Designing a minibinder against an LpdD-like chaperone-like domain

The target was an LpdD-like chaperone-like domain-containing protein from a Spirochaetota bacterium, possibly represented here by a single domain: MEIILAYRETKPYRIDVSVMEVGNEIIAIAEGGDKPHIGSIAIAVPCLSLRDNSSPSSTVSVYNFGGHKDDRIASPLADLIARALNRVTVVLAGIHIEHAEEQDIDGILAQMSEINKKIIRKLKNYKL

The starting binder was a minibinder of 81 residues: NEVRRMIRALRRQLREVRERSAASGSSSSSARNLNFLERVLDLLEYRVDEAEARGEASEEFYRMIERVLRLLGIAIEEAAQ

The site was a largely hydrophobic strand surface on the target, including I3, M20, V22, I27, I29, I41, I43, Y63, V90 and L92. The target also offered the acidic E25 and E31, and loop residues such as M1, G23, I38 and F65. The binder met this surface with helix 2, through residues including F36, L37, V40 and R47, and with helix 3, through residues including F61, M64, L71 and E78. All structures and binding outcomes here are computational predictions, not results measured in a laboratory. Each variant was made from the current lead, the best design up to that point, and compared with it.

Variant 1. L37H + F61R + A79Q ranked worse than the starting design. Binder L37 had rested on target M20, and binder F61 on the target's aromatic Y63 and F65, while binder A79 only grazed target M1. The mutations put polar or charged groups at hydrophobic contacts, which may have been costly. The variant could not be placed on the target with confidence, so its new contacts were unknown.

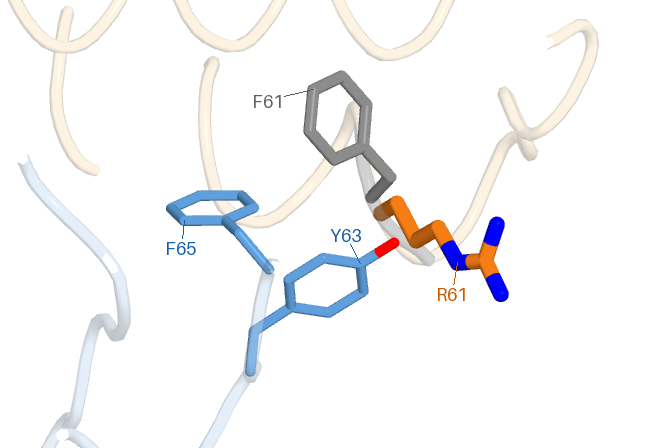
F61R near target Y63 and F65, with the variant laid onto the earlier design's pose and the old side chain in gray, the new one in orange and target residues in blue. Only one of the repeated predictions is pictured each time, with dashes for its possible hydrogen bonds; the text goes by what most predictions agree on, which may be fewer bonds.

Variant 2. With R32V + L34I + A79W, predicted affinity fell. All three binder positions were peripheral: R32 brushed target I3, and L34 and A79 brushed target M1. No reliable binding arrangement emerged, and such slight contacts did not explain the result. Valine and isoleucine branch close to the backbone and suit helices less well than the residues they replaced, which was one possible cause.

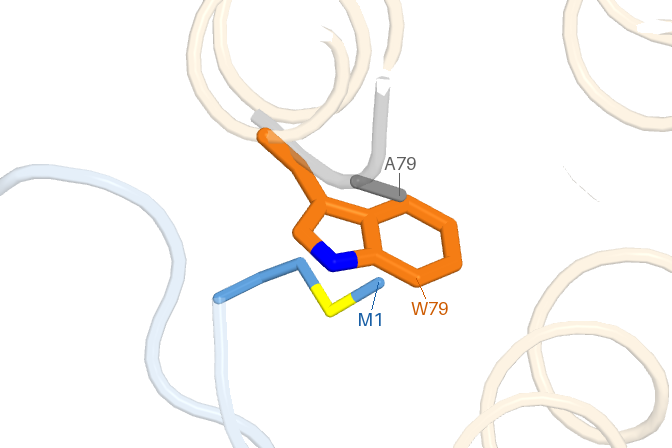
A79W beside target M1, with the variant laid onto the earlier design's pose.

Variant 3. R47W + F61Y + L71V was disfavored by the calculation. Binder R47 had hydrogen-bonded to the backbone of target I38 and lain against target F65. Binder F61 had met target Y63 and F65, and binder L71 had covered target V22, E25 and I27. The variant exchanged a flexible hydrogen-bond donor for a rigid ring system, added a hydroxyl and shortened a hydrophobic side chain. Its placement was uncertain, and any of these changes could have been responsible.

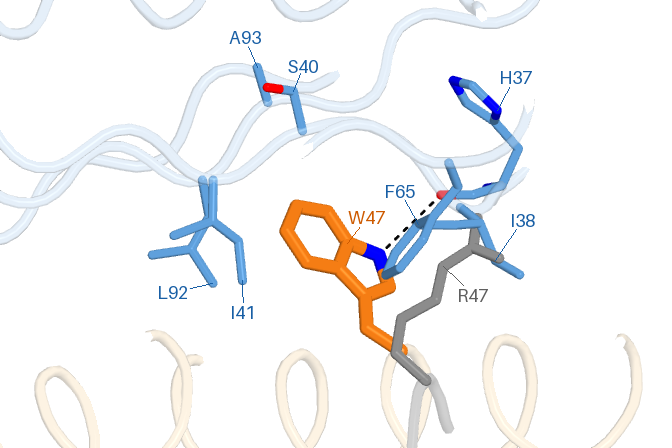
R47W with target H37, I38, S40, I41, F65, L92 and A93.

Variant 4. F36L + V68A + E78R was predicted to impair binding. Binder F36 had spread across target I3, S18, M20, I27 and I29, a patch that leucine would probably cover less fully. Binder V68 had only skimmed target I41 and V90. Binder E78 had hydrogen-bonded to the backbone of target M1 and G23, and arginine cannot accept hydrogen bonds as a carboxylate does. No dependable model of the complex was obtained to test these explanations.

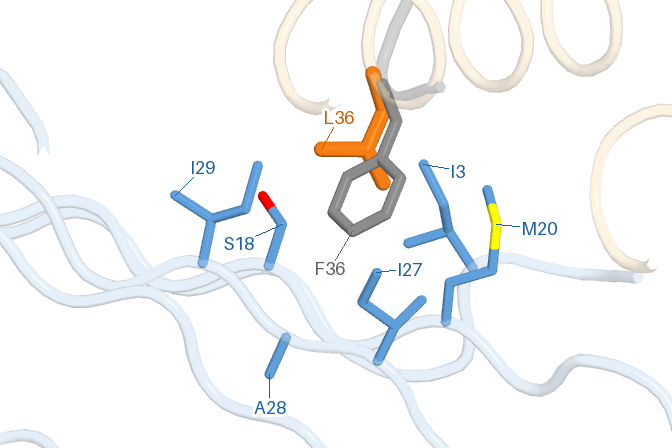
F36L among target I3, S18, M20, I27 and I29, with the variant laid onto the earlier design's pose.

Variant 5. L37N alone was predicted to be damaging. The binder's leucine had lain against target M20, and with asparagine the binding mode was unresolved. Histidine at this position had also been part of a disfavored variant, so position 37 appeared to need a nonpolar side chain. Asparagine's poor fit to helices may have contributed too.

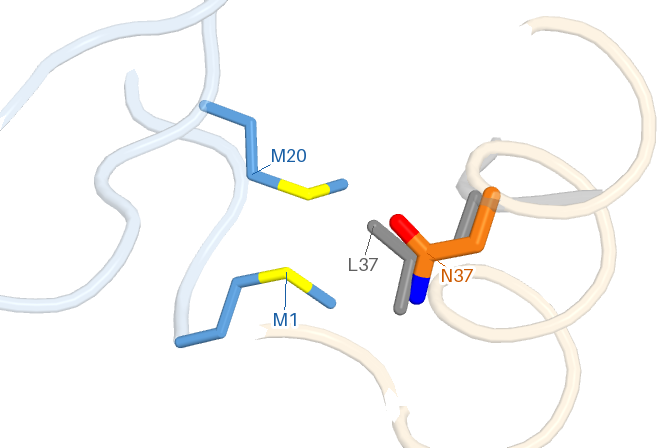
L37N near target M1 and M20.

Variant 6. S29R + V40M raised predicted affinity and became the current lead. Binder S29 had hardly reached target E2, whereas R29 formed a salt bridge with it. Binder M40 kept the valine's contact with target I29 but gave up target L92. Elsewhere, binder L44, V68 and L71 gained contacts with target I38, I41 and V90, respectively, while binder N33 left target M20 and binder F36 left target S18 and I27. Either the new charge pair or the rearranged hydrophobic contacts could have produced the gain.

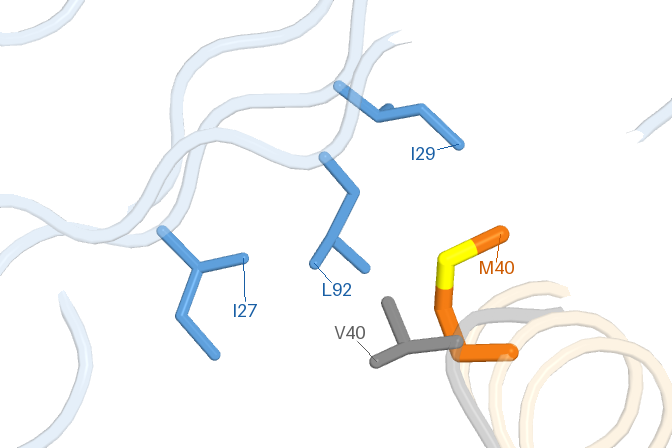
V40M with target I27, I29 and L92.

Variant 7. Predicted affinity fell sharply with R29N + R32M + L72I. Asparagine could not reproduce the salt bridge from binder R29 to target E2. Binder R32 had made no persistent target contact, and binder L72 had only grazed target I27. Losing the charge pair was a plausible cause, but the complex was not confidently modelled and the other mutations could not be excluded.

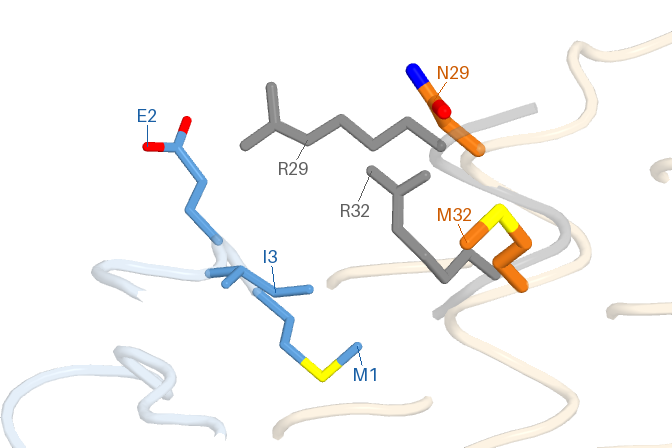
R29N + R32M near target M1, E2 and I3.

Variant 8. E56A + L71K + E78Q ranked far worse than the current lead. Binder E56, in a loop, had been at the margin of target Y63. Binder L71 had contacted target E25, I27 and V90, so lysine brought a charge to a partly hydrophobic spot, despite the nearby acid. Glutamine removed the charge with which binder E78 had met the backbone of target M1 and G23. Both were conceivable penalties, though no trustworthy placement was found.

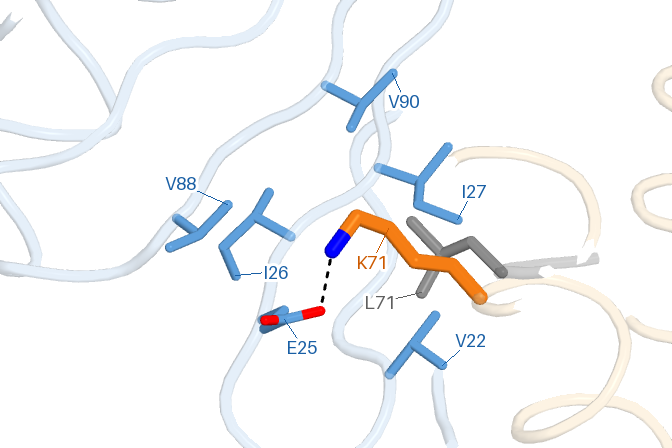
L71K among target V22, E25, I26, I27, V88 and V90.

Variant 9. F61Q was strongly disfavored by the calculation. Binder F61 had sat against the rings of target Y63 and F65, and with glutamine the binder had no well-defined position on the target. This single mutation suggested that a polar amide was a poor partner for that aromatic patch.

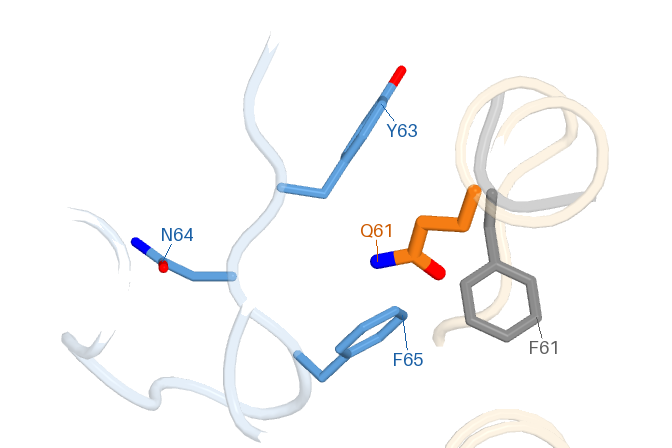
F61Q beside target Y63, N64 and F65.

Variant 10. R47V + F61D was predicted to be severely damaging. A valine side chain could not replace the hydrogen bond from binder R47 to the backbone of target I38. Aspartate at binder position 61 put a short, charged group where phenylalanine had met target Y63 and F65. The new contacts could not be established, but the result agreed with the earlier polar substitutions at 61.

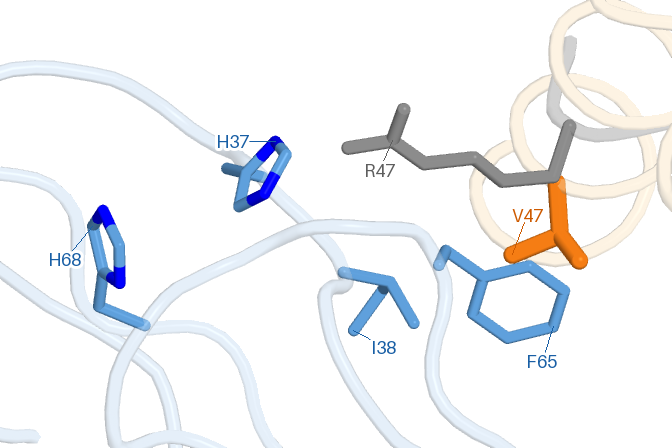
R47V with target H37, I38, F65 and H68.

Variant 11. L71M + A75R + E78D brought a large fall in predicted affinity. These binder residues lay along helix 3, with L71 against target E25, I27 and V90, A75 against target V22, and E78 at the backbone of target M1 and G23. Arginine may have been too large for the alanine's place, and aspartate too short to reach the backbone. The binding geometry was too uncertain to decide.

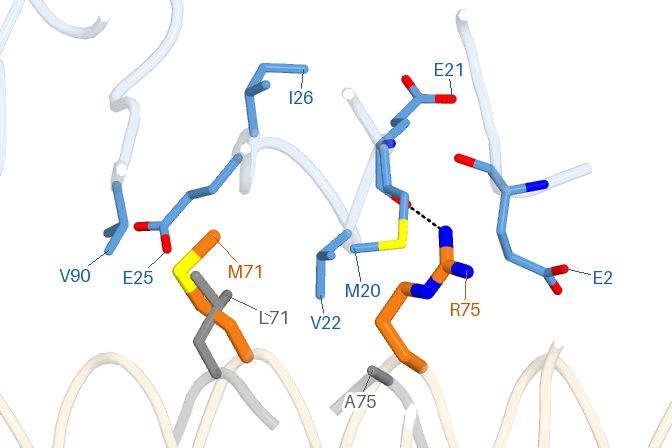
L71M + A75R near target E2, M20, E21, V22, E25, I26 and V90.

Variant 12. F61M was predicted to improve binding greatly, and this variant became the current lead. Binder M61 contacted the same target residues as the phenylalanine, Y63 and F65. Binder E60 additionally met target Y63 and binder V68 reached target L92, while the side-on contact of binder E78 with target M1 was lost. Methionine is hydrophobic but flexible, and may have fitted the target's rings more easily than another rigid ring. Glutamine, similar in length, had been strongly disfavored, so flexibility alone was apparently not enough.

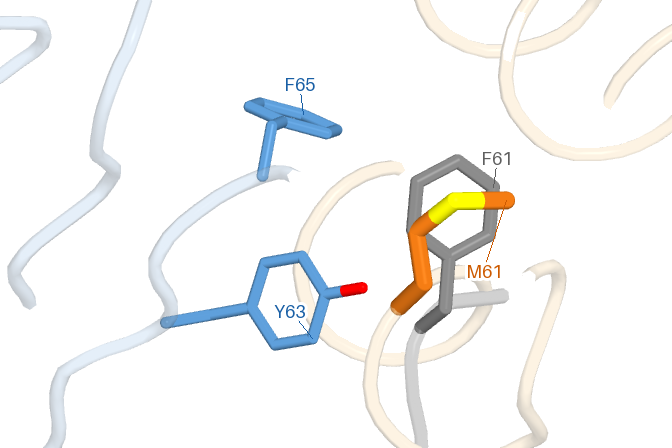
F61M against target Y63 and F65.

Variant 13. L43R was predicted to be tolerated, ranking about level with the current lead, and was not carried forward. Binder L43 had contacted target I38. Arginine kept that contact, extended to target P36 and H37, and formed a salt bridge with target E31. Binder M40 gained target I27 and binder E78 regained target M1, but binder F36 lost target M1 and binder L44 lost target I38. These losses, or the cost of taking a charge out of water, may have offset the gains.

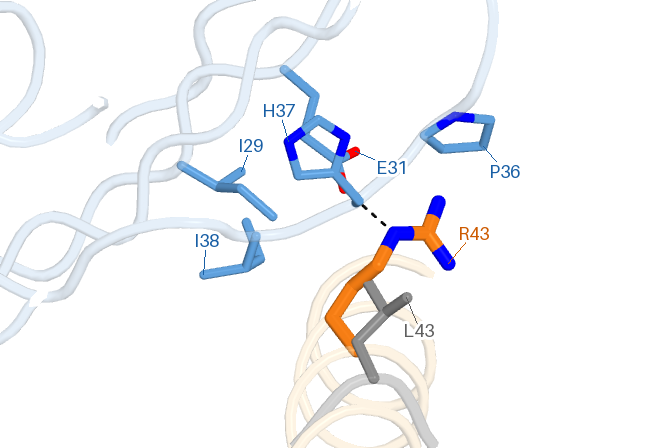
L43R with target I29, E31, P36, H37 and I38.

Variant 14. L71F + I74Y ranked much worse. Binder F71 still met target V22, E25 and I27, but exchanged target V90 for I26. Binder Y74 only skimmed target V22, on which the isoleucine had rested. The binder shifted on the target, losing the salt bridge from its R67 to target E25 and the contacts of its F36 and L44 with target M1 and I38. The rings together were probably too bulky for this part of the site.

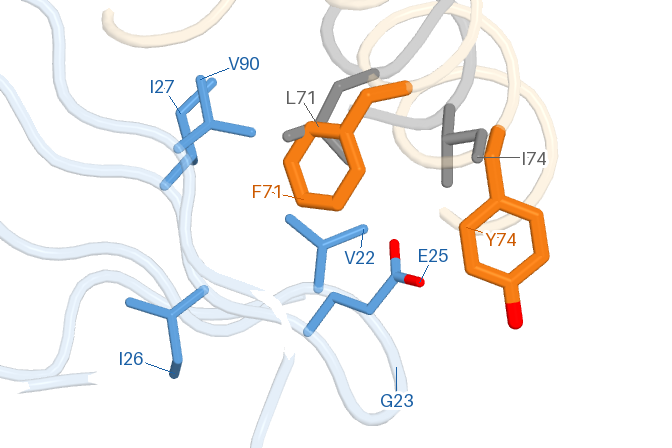
L71F + I74Y near target V22, G23, E25, I26, I27 and V90.

Variant 15. The calculation heavily disfavored L44N + V68M. Binder L44 had lain against target I38, whereas N44 merely brushed target L92. Binder M68 kept the valine's contact with target L92 but traded target I41 for I27 and V90. Binder N33 and F36 gained contacts with target M20, I3 and S18, while binder F36, R47 and L71 lost target M1, H68 and V22, respectively. A polar residue at 44, crowding at 68, or both may have upset the hydrophobic center of the interface.

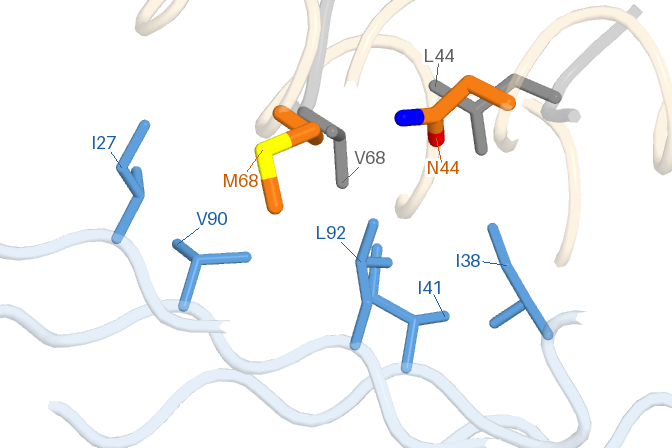
L44N + V68M with target I27, I38, I41, V90 and L92.

Variant 16. N33K + L43R + M64F was predicted to be advantageous and became the current lead. Binder K33 kept the asparagine's contact with target M1 and added a hydrogen bond to its backbone. Binder R43 again reached target P36, H37 and I38 and paired with target E31, which binder R39 released. Binder F64 covered the same target residues as the methionine, I41, I43, S61, V62 and Y63, perhaps filling that broad patch better. Binder R47 gained a hydrogen bond to target H37, and binder E78 settled against target M1 as binder F36 left it. Since L43R alone had been neutral, the gain probably involved K33, F64 or the combination.

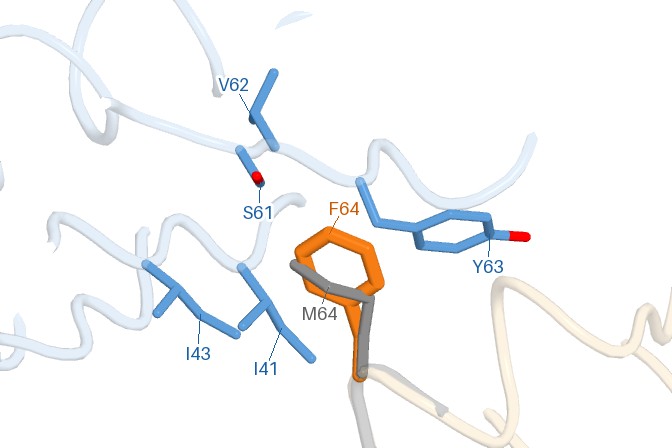
M64F against target I41, I43, S61, V62 and Y63.

Variant 17. R47H + V68A was predicted to impair binding severely. Binder H47 kept the hydrogen bond to the backbone of target I38 and the contact with target F65, but lost the arginine's hydrogen bonds to target H37 and H68. Binder A68 only grazed target L92, where valine had met both target I41 and L92. Binder R39 recovered its salt bridge with target E31. Both new side chains were shorter, and lost hydrogen bonds or a hydrophobic gap could have explained the fall.

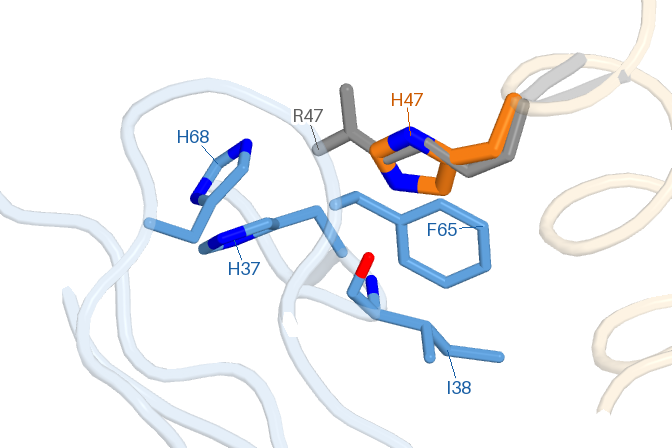
R47H with target H37, I38, F65 and H68.

Variant 16 was the best design overall. It carried S29R + N33K + V40M + L43R + F61M + M64F, ranked far better than the start and had a confidently predicted interface. Its sequence was: NEVRRMIRALRRQLREVRERSAASGSSSRSARKLNFLERMLDRLEYRVDEAEARGEASEEMYRFIERVLRLLGIAIEEAAQ

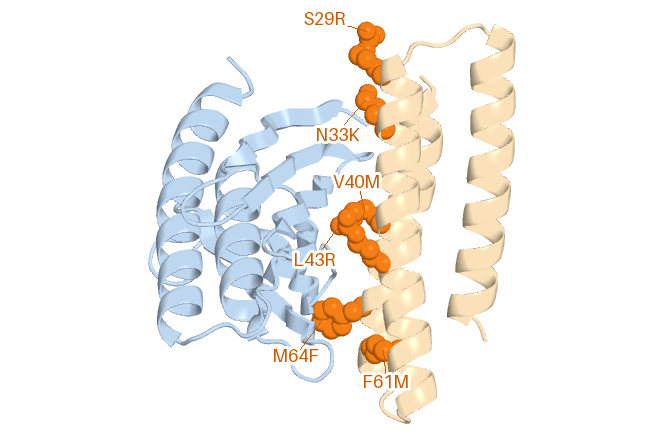
The final complex, with the target in pale blue, the binder in pale orange and side chains that differ from the start as orange spheres.

The predictions favored a hydrophobic center with moderately sized side chains. The clearest preference was for methionine at binder position 61, against target Y63 and F65. Beside it, binder F64 covered the patch around target I41 and I43, and binder V68 met target I41 and L92. On helix 2, the best design used F36, L37, M40 and L44 against target M1, M20, I29 and I38. On helix 3, it kept aliphatic residues at 71, 74 and 75, near target V22 and V90.

Around that center, the favored design used long polar side chains. Binder R47 reached target H37, H68 and the I38 backbone, binder R67 paired with target E25, and binder K33 and E78 engaged the backbone of target M1. Binder R43 paired with target E31, though it brought no predicted gain alone. Binder R29 arrived in a favored variant, but its salt bridge to target E2 was not among the final contacts.

The predictions argued most directly against polar residues at binder positions 37 and 61. Evidence from combined mutations also counted against replacing R47 or E78, making 44 polar, resizing V68, putting positive charges at 71 or 75, and placing aromatic rings at 71 and 74 together.